Designing a minibinder against cytochrome c5

A tryptophan sits in a loop of cytochrome c5 from Povalibacter, offering a binder a broad aromatic face and a ring NH that can donate a hydrogen bond. This protein was the target for an 89-residue, three-helix minibinder. The structures and outcomes described here are a model's predictions, and none has been verified by experiment.

Target sequence: MKLHRLILASGTASLGVLSSGAFSNTPARPADQIYQTYCAVCHATGWNGAPINGIKDDWESRAAAGFDSMLRNVKQGLNTMPPMGTCMDCSDAELQAAIEEMMKF

Starting binder: SRQQLLRLVKEIMTEHQKKIKELTKGLPKKAKEEVMIFFLQQNAPVVNAVLEVPPDENSEETEKEVERAMKEKMKEVLAFIELKKKENQ

Predicted structure:
Amino acid sequence: MKLHRLILASGTASLGVLSSGAFSNTPARPADQIYQTYCAVCHATGWNGAPINGIKDDWESRAAAGFDSMLRNVKQGLNTMPPMGTCMDCSDAELQAAIEEMMKF
Amino acid sequence: SRQQLLRLVKEIMTEHQKKIKELTKGLPKKAKEEVMIFFLQQNAPVVNAVLEVPPDENSEETEKEVERAMKEKMKEVLAFIELKKKENQ
């Protein structure tokens, strides 16, 4: 029941994303919204070796390289992770918050 | 289980990615990237729906629903690939 409803709700290109400012002080979208919309498809499944959301061992070695390194990897893309993690309109703050969301153990 | 469903999604995504790579051979790098982003966008709702499933869900019917949904999403991806092929001919 719930599975069908959630799948059907995302029929158009917009996944219910509200308008975001292209160039301004637009408030940051919630980290869990960014994660669900753009990151979960890989980071919930571990697809292509993606570190899995909330699995401490997956994230510890990556965190040891530092947040600046992790943020750079997201923005450039890394291996099979596309640039910006597919969120082409995310701010640095939004990307950082999404990374932090996945590291909540 | 939810973990089994997530593994199923992962397997299907890998299988679909292989077909996408073959079908997009010869497209410019930008077009291949656009197809990959679209592929991920199409499957994101399936993953999020699986995350709503109870952790101990063990229904074969739920697995069939995931397979069915991802097959439908792949039809959208294949259509998008055809569009990109026409744009680049």
């Amino acid at each position: 029941m719930k599975l069908h409803r959630l799948i059907l709700a995302s029929g158009t290109a917009s996944l219910g994303v509200l308008s975001s400012g292209a160039f301004s002080n637009t408030p940051a979208r919630p980290a869990d919204q960014i994660y669900q919309t753009y990151c979960a498809v890989c980071h919930a499944t571990g697809w292509n070796g993606a570190p899995i959301n909330g699995i401490k061992d997956d994230w510890e070695s990556r965190a040891a390289a530092g947040f600046d390194s992790m943020l750079r990897n997201v923005k450039q893309g890394l291996n099979t992770m596309p640039p910006m993690g597919t969120c082409m309109d995310c701010s640095d703050a939004e990307l950082q918050a999404a990374i932090e969301e996945m590291m909540k153990f | 289980s939810r973990q089994q469903l997530l593994r199923l999604v992962k397997e299907i995504m890998t299988e679909h990615q292989k077909k996408i790579k073959e079908l997009t051979k010869g497209l410019p790098k930008k077009a291949k990237e656009e197809v990959m982003i679209f592929f991920l966008q199409q499957n994101a709702p399936v993953v999020n729906a699986v995350l709503e499933v109870p952790p101990d869900e063990n229904s074969e019917e739920t697995e069939k629903e995931v397979e069915r949904a991802m097959k439908e999403k792949m039809k959208e991806v294949l259509a998008f690939i055809e569009l990109k092929k026409k744009e680049n001919q």

At the start, the binder's first helix lay against that tryptophan, the target's Trp47. Its second helix ran across the target's Val41, Pro82 and Pro83, and its third met the target's Leu3 and Ile7. In each round a script edited the parent, meaning the best binder so far.

The first round tried Glu15→Lys/Thr62→Tyr. Glu15 had no lasting contact, and Thr62 only grazed the target's Leu3. The model predicted improved binding, and this became the parent. Lys15 stayed clear of the target, while Tyr62 packed against its Leu3, and the binder's Lys10 gained a hydrogen bond to the backbone of target Thr45. A ring can cover more of a leucine than threonine can, which may have helped, though neither edit was tested alone.

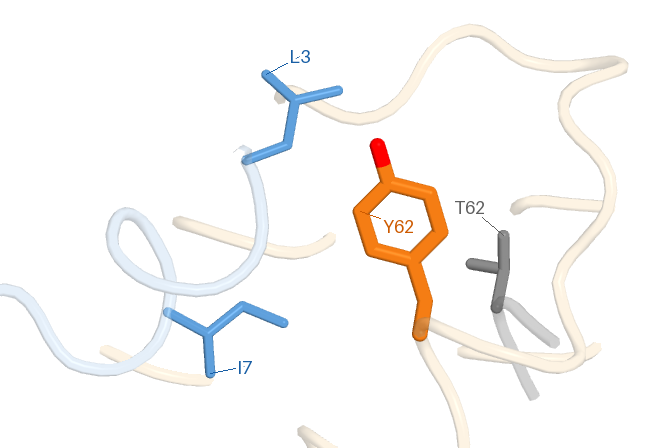
Thr62→Tyr beside target Leu3 and Ile7, with the old side chain in gray, the new one in orange and the target's residues in blue. Each close-up shows one of several predicted models, with close polar atoms joined by dashes; a bond that most other predictions lack is treated as absent in the text.

Next came Glu33→Asp/Gln41→His, both in the second helix. Glu33 had rested on the target's Pro83, and Gln41 had brushed its Thr86. Against the parent, predicted binding was stronger, and both edits were kept. Asp33 held the same proline, while His41 packed on target Tyr38 and Thr86 and hydrogen-bonded to the backbone and side chain of that threonine. Histidine combines a flat ring with polar nitrogens, making it the likelier contributor.

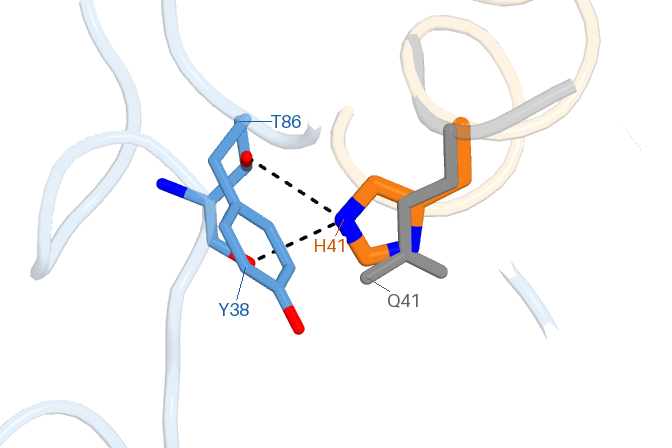
Gln41→His with target Tyr38 and Thr86.

Ser59→Asn/Val77→Thr changed a loop residue and a third-helix residue, neither in regular contact with the target. For this pair, computed binding was lower. The new residues made no contact either, but Lys10 lost its backbone hydrogen bond, and Asp33 and Ile37 came off the target's Pro83 and Pro82. The effect was presumably indirect.

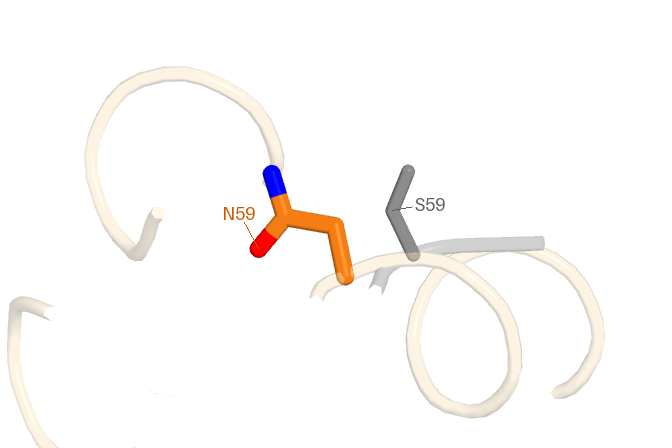
Ser59→Asn, with no target residue near enough to draw.

In Asp33→Glu/Met74→Phe/Glu76→Lys, only Asp33 had been touching the target, at Pro83. Following these edits, the target was expected to be bound less well. Glu33 scarcely reached the proline, the other two stayed off the interface, and the Lys10 bond disappeared. The shorter acid may fit better here, although the companion edits cloud the comparison.

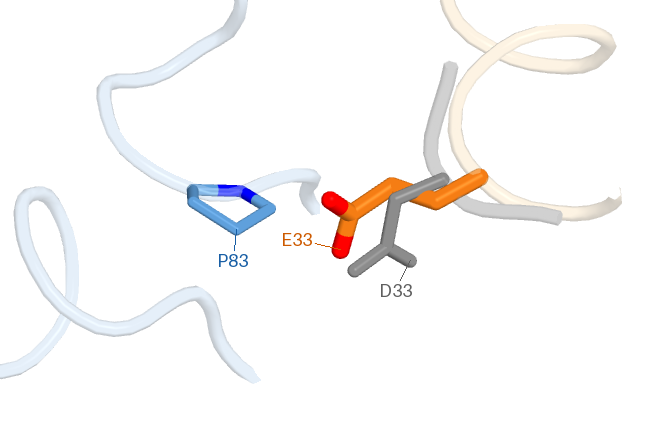
Asp33→Glu beside target Pro83.

Asn58→His/Ser59→Asn altered neighboring loop residues that had no stable hold on the target. Modeling suggested that the binder lost affinity. Neither replacement engaged the target, yet the Lys10 bond and Asp33's packing went again. The contacts do not explain why.

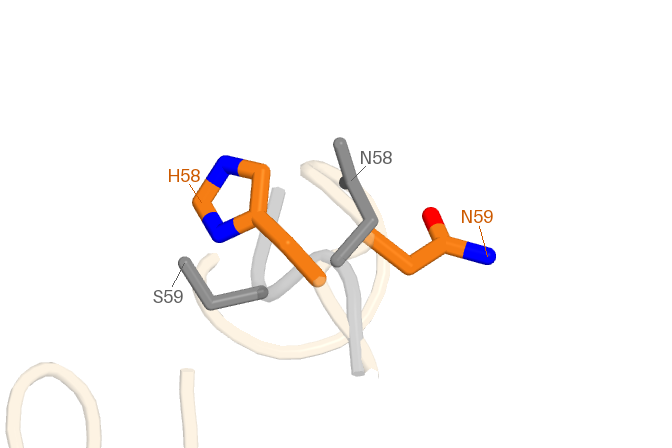
Asn58→His and Ser59→Asn, with the old binder laid onto the new pose and no target residue close enough to draw.

Met13→Ile/Leu40→Phe reached the hydrophobic center. Met13 had packed on the target's Val41 and Trp47, and Leu40 on both of those plus Cys42, Pro82 and Thr86. Predicted binding went sharply downward. Ile13 lost target Val41, Phe40 lost target Thr86, and the binder's Gln17 gave up its hydrogen bond to target Asn48. All four side chains are greasy, so shape probably mattered: isoleucine is shorter and stiffer than methionine, and phenylalanine is bulkier than leucine.

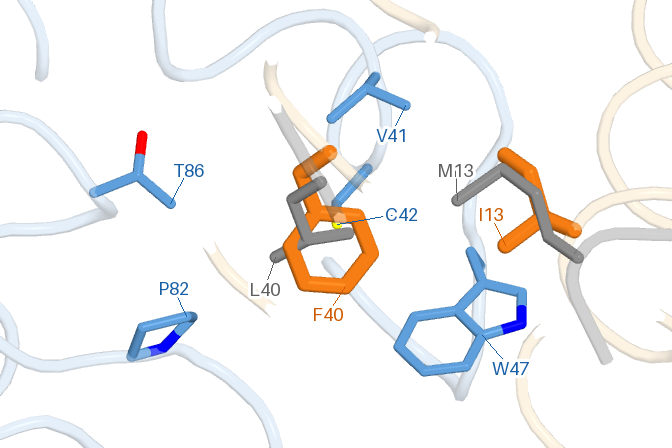
Met13→Ile and Leu40→Phe among target Val41, Cys42, Trp47, Pro82 and Thr86.

Tyr62→Gln/Val77→Thr replaced the ring lying on target Leu3, along with a valine away from the interface. The model reported impaired binding. Gln62 only skimmed the leucine, and the hydrogen bonds from Lys10 and Gln17 were lost. Thinner packing may have contributed, but Thr77 had also appeared in an earlier setback.

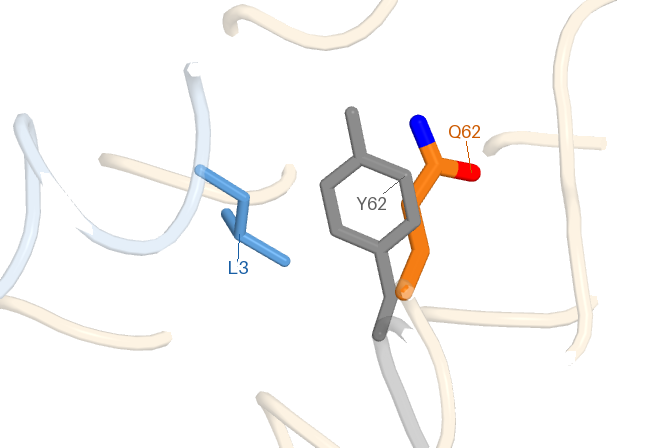
Tyr62→Gln next to target Leu3.

Thr14→Glu/Asp33→Glu/Tyr62→Asp changed residues that had, respectively, hydrogen-bonded to the target's Trp47, packed on its Pro83 and packed on its Leu3. Compared with the parent, modeled binding was weaker. Asp62 still met the leucine, but Glu33 left the proline and Glu14 hardly touched the tryptophan, which bonded to the binder's Gln17 instead. Threonine's short reach may be what places its hydroxyl well for that ring.

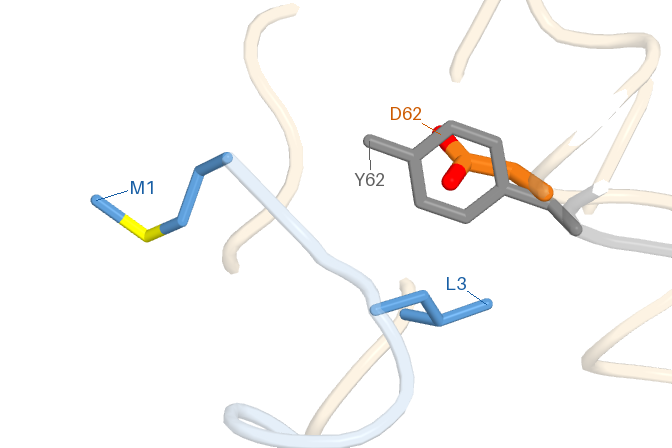
Tyr62→Asp with target Met1 and Leu3.

The next round was Ala44→Leu/Asn48→Ala/Glu65→Gln. Ala44 had lightly touched the target's Thr37 and Val41, Asn48 had hydrogen-bonded to the backbone of its Gln36, and Glu65 had packed on its Leu3, His4 and Ile7. Predicted binding was far lower, and the model could not place the binder reliably. Leucine may have crowded a tight spot, and alanine cannot make asparagine's side-chain bond, but the causes could not be separated.

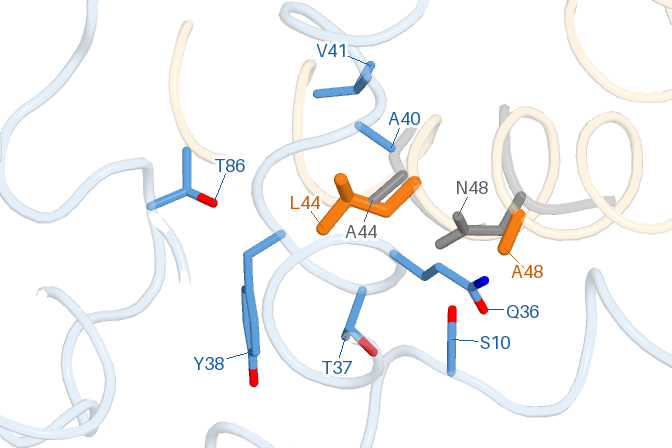
Ala44→Leu and Asn48→Ala, with target residues including Gln36, Thr37, Ala40 and Val41.

Pro55→Glu/Tyr62→Gln paired a loop proline that made no regular contact with the tyrosine on target Leu3. Afterward, the target was predicted to be bound worse than by the parent. Glu55 stayed clear and Gln62 did pack on the leucine, so lost contact there is a poor explanation. Farther away, Lys10 lost its bond, and Asp33 and Ile37 left the target's prolines.

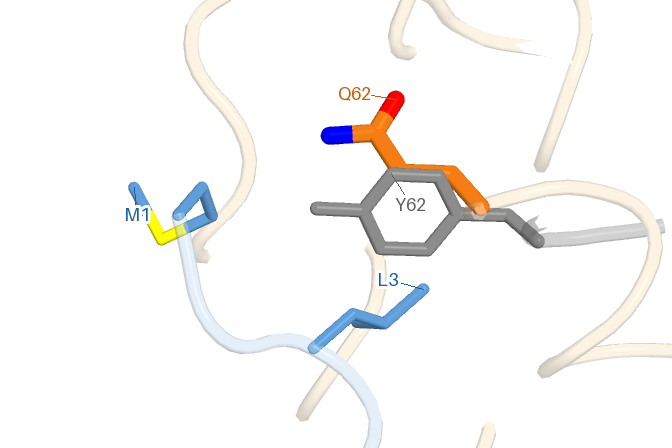
Tyr62→Gln near target Met1 and Leu3.

Thr14→Leu/Asp33→Gly/Pro45→Phe replaced the binder's partners for target Trp47, Pro83 and Ser10, in that order. Modeling suggested a large loss of affinity. Phe45 spread over the target's Ser10, Gly11 and Leu15, but Gly33 touched nothing, and Leu14, lacking a hydroxyl, could not keep the tryptophan bond. Lys10 and Gln17 lost their bonds too. Extra hydrophobic contact apparently did not make up for these losses.

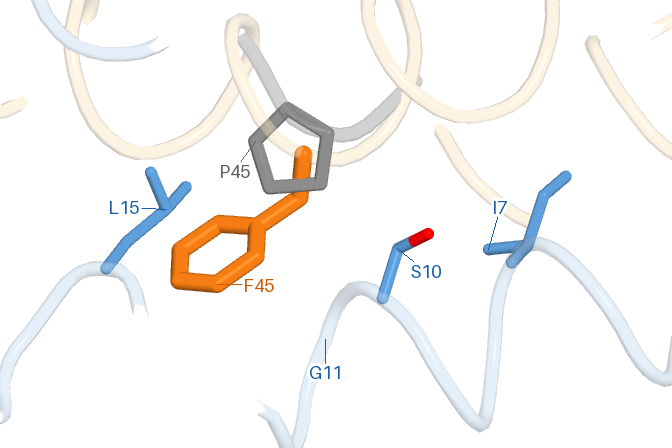
Pro45→Phe with target Ile7, Ser10, Gly11 and Leu15.

Then came Met13→Phe/Gln17→Leu/Asn43→Ile. Met13 had lain on the target's Val41 and Trp47, Gln17 had packed on that tryptophan while bonding to target Asn48, and Asn43 had grazed the valine. The computed direction was steeply downward, with no trustworthy pose. A rigid ring at 13 and the loss of the amide at 17 are both plausible causes.

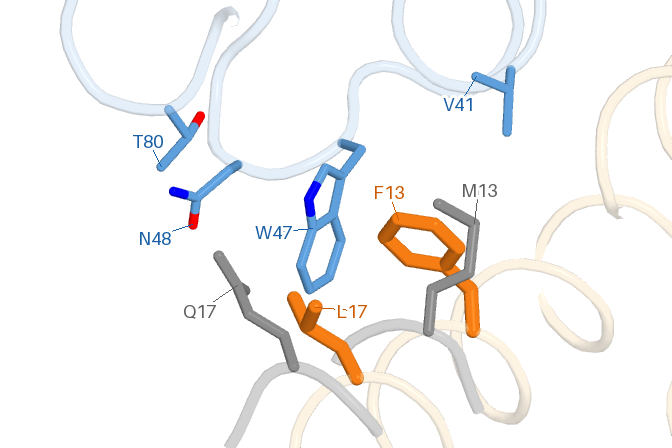
Met13→Phe and Gln17→Leu with target Val41, Trp47, Asn48 and Thr80.

Tyr62→Gln/Met74→Phe changed the tyrosine against target Leu3 and a methionine outside the interface. The model's output was impaired binding. Gln62 just brushed the target's Met1 and Leu3, Phe74 made no contact, and the Lys10 and Gln17 bonds were missing. Either edit could have shifted how the helices sat.

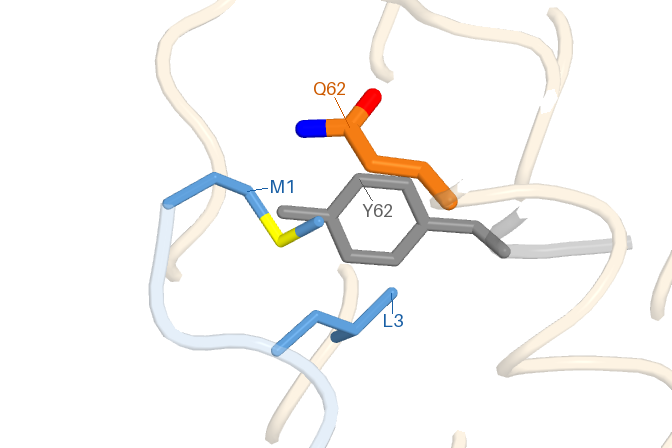
Tyr62→Gln alongside target Met1 and Leu3.

In Leu6→Pro/Pro55→Glu/Tyr62→Gln, Leu6 had only glanced off target Thr45, Pro55 had been away from the target, and Tyr62 had packed on its Leu3. Predicted binding was far stronger, and this became the parent. Pro6 still only grazed the threonine, Glu55 made no contact, and Gln62 lightly touched target Met1 and Leu3. Since the other two edits had fared worse as a pair, Pro6 made the difference in this background. The contacts do not show how. Proline restricts the backbone and is often tolerated near the start of a helix, so it may have set the first helix in a better position.

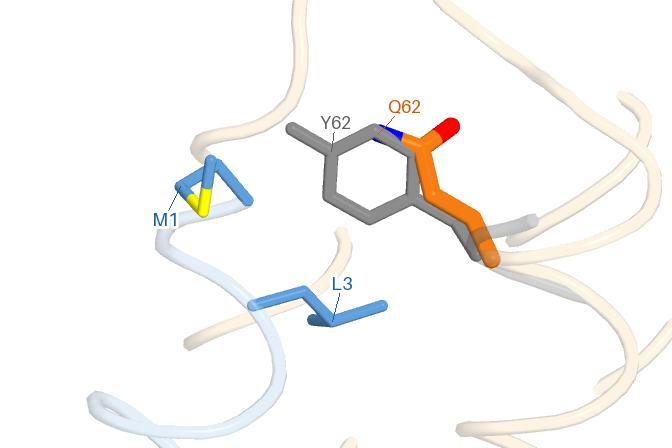
Tyr62→Gln with target Met1 and Leu3.

Met13→Trp/Ala49→Lys enlarged the methionine on target Val41 and Trp47 and an alanine that packed on the target's Leu6. For this pair, expected binding was much lower, and no dependable pose emerged. Tryptophan was probably too bulky, or a long, charged lysine ill suited to facing a leucine, or both.

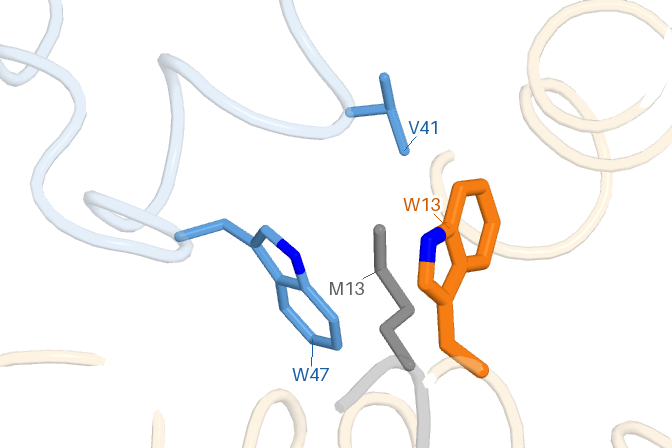
Met13→Trp beside target Val41 and Trp47.

Gln17→Leu/Glu65→Phe replaced two hydrogen-bonding residues, the first paired with target Asn48 and the second, in this parent, with target His4. Following the edits, the target was predicted to be bound far less well. The binder shifted, with Leu17 still on target Trp47 but making no hydrogen bond, and Phe65 out of contact. These polar pairings on separate helices may help fix the binder's orientation.

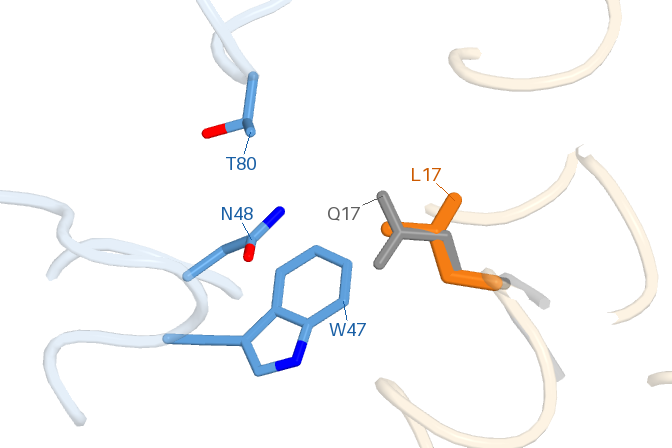
Gln17→Leu with target Trp47, Asn48 and Thr80.

Met13→Phe/Asn43→Tyr/Asn48→Gly altered the methionine on target Val41 and Trp47, the asparagine skimming that valine, and the asparagine bonded to the backbone of target Gln36. Modeling suggested that the binder lost much of its affinity, and its placement became uncertain. The new rings may have crowded the valine, while glycine removed a bonding side chain and tends to loosen helices.

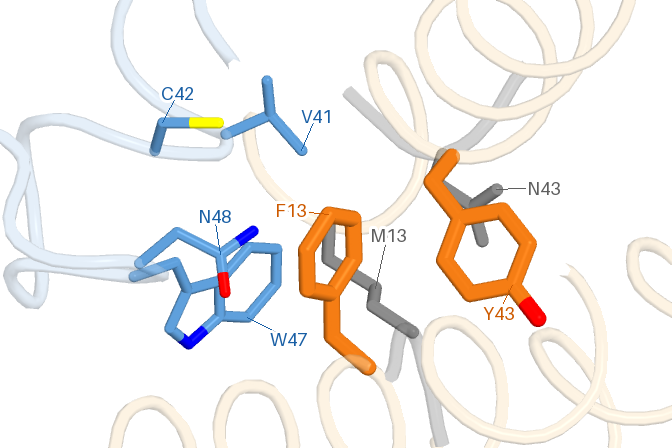
Met13→Phe and Asn43→Tyr with target Val41, Cys42, Trp47 and Asn48.

Gln3→Arg/Pro6→Leu changed a glutamine with no lasting contact and the proline at the edge of target Thr45. Predicted binding moved sharply downward. Arg3 stayed off the target and Leu6 merely brushed its Ala44 and Thr45, but Lys10 lost its bond, and Asp33 and Ile37 slipped off the target's prolines. This fits an indirect role for Pro6, though Arg3 may share the blame.

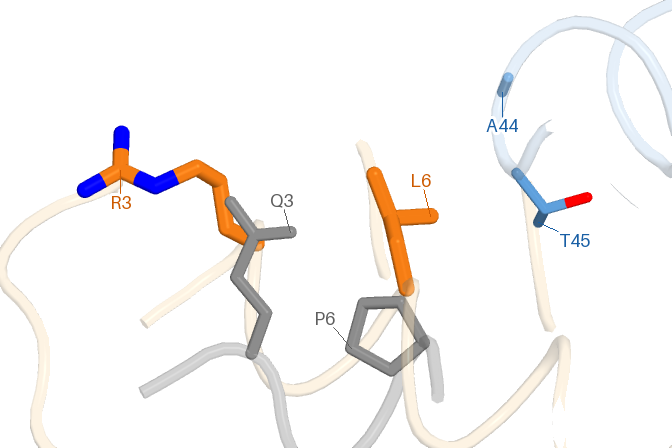
Gln3→Arg and Pro6→Leu, with target Ala44 and Thr45.

The best design overall carried Leu6→Pro/Glu15→Lys/Glu33→Asp/Gln41→His/Pro55→Glu/Thr62→Gln. It was predicted to bind far better than the start, and the model was confident in its interface.

Final binder: SRQQLPRLVKEIMTKHQKKIKELTKGLPKKAKDEVMIFFLHQNAPVVNAVLEVPEDENSEEQEKEVERAMKEKMKEVLAFIELKKKENQ

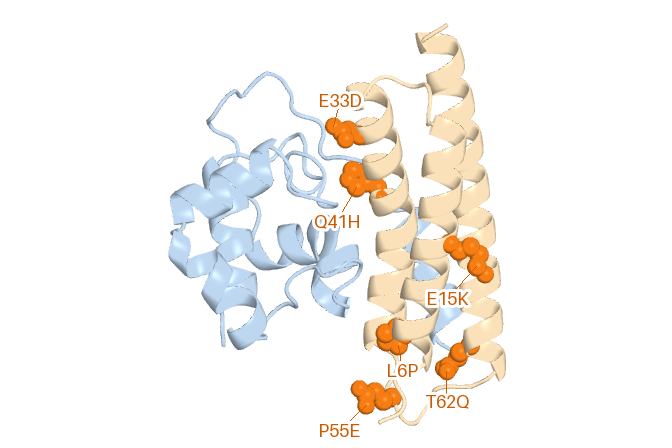
The final complex, with the target in pale blue, the binder in pale orange and the side chains that differ from the start as orange spheres.

The predictions favor a snug hydrophobic center, with the binder's flexible Met13 and medium-sized Leu40 against the target's Val41 and Trp47, and Ile37 on its Pro82, Thr86 and Met88. Around this they favor polar side chains of the right reach: Lys10 to the backbone of target Thr45, Thr14 to target Trp47, Gln17 to target Asn48, His41 to target Thr86, Asn48 to the backbone of target Gln36, and Glu65 to target His4. They also lean toward a short Asp33 against target Pro83, small alanines at binder positions 44 and 49, and proline at binder position 6, despite its slight contact.

The predictions disfavor aromatic bulk at binder positions 13 and 40, and trading hydrogen-bonding residues for greasy ones, although those changes were only tried in combination. Even edits away from the interface deserve care, since they repeatedly came with lost contacts elsewhere and weaker predicted binding.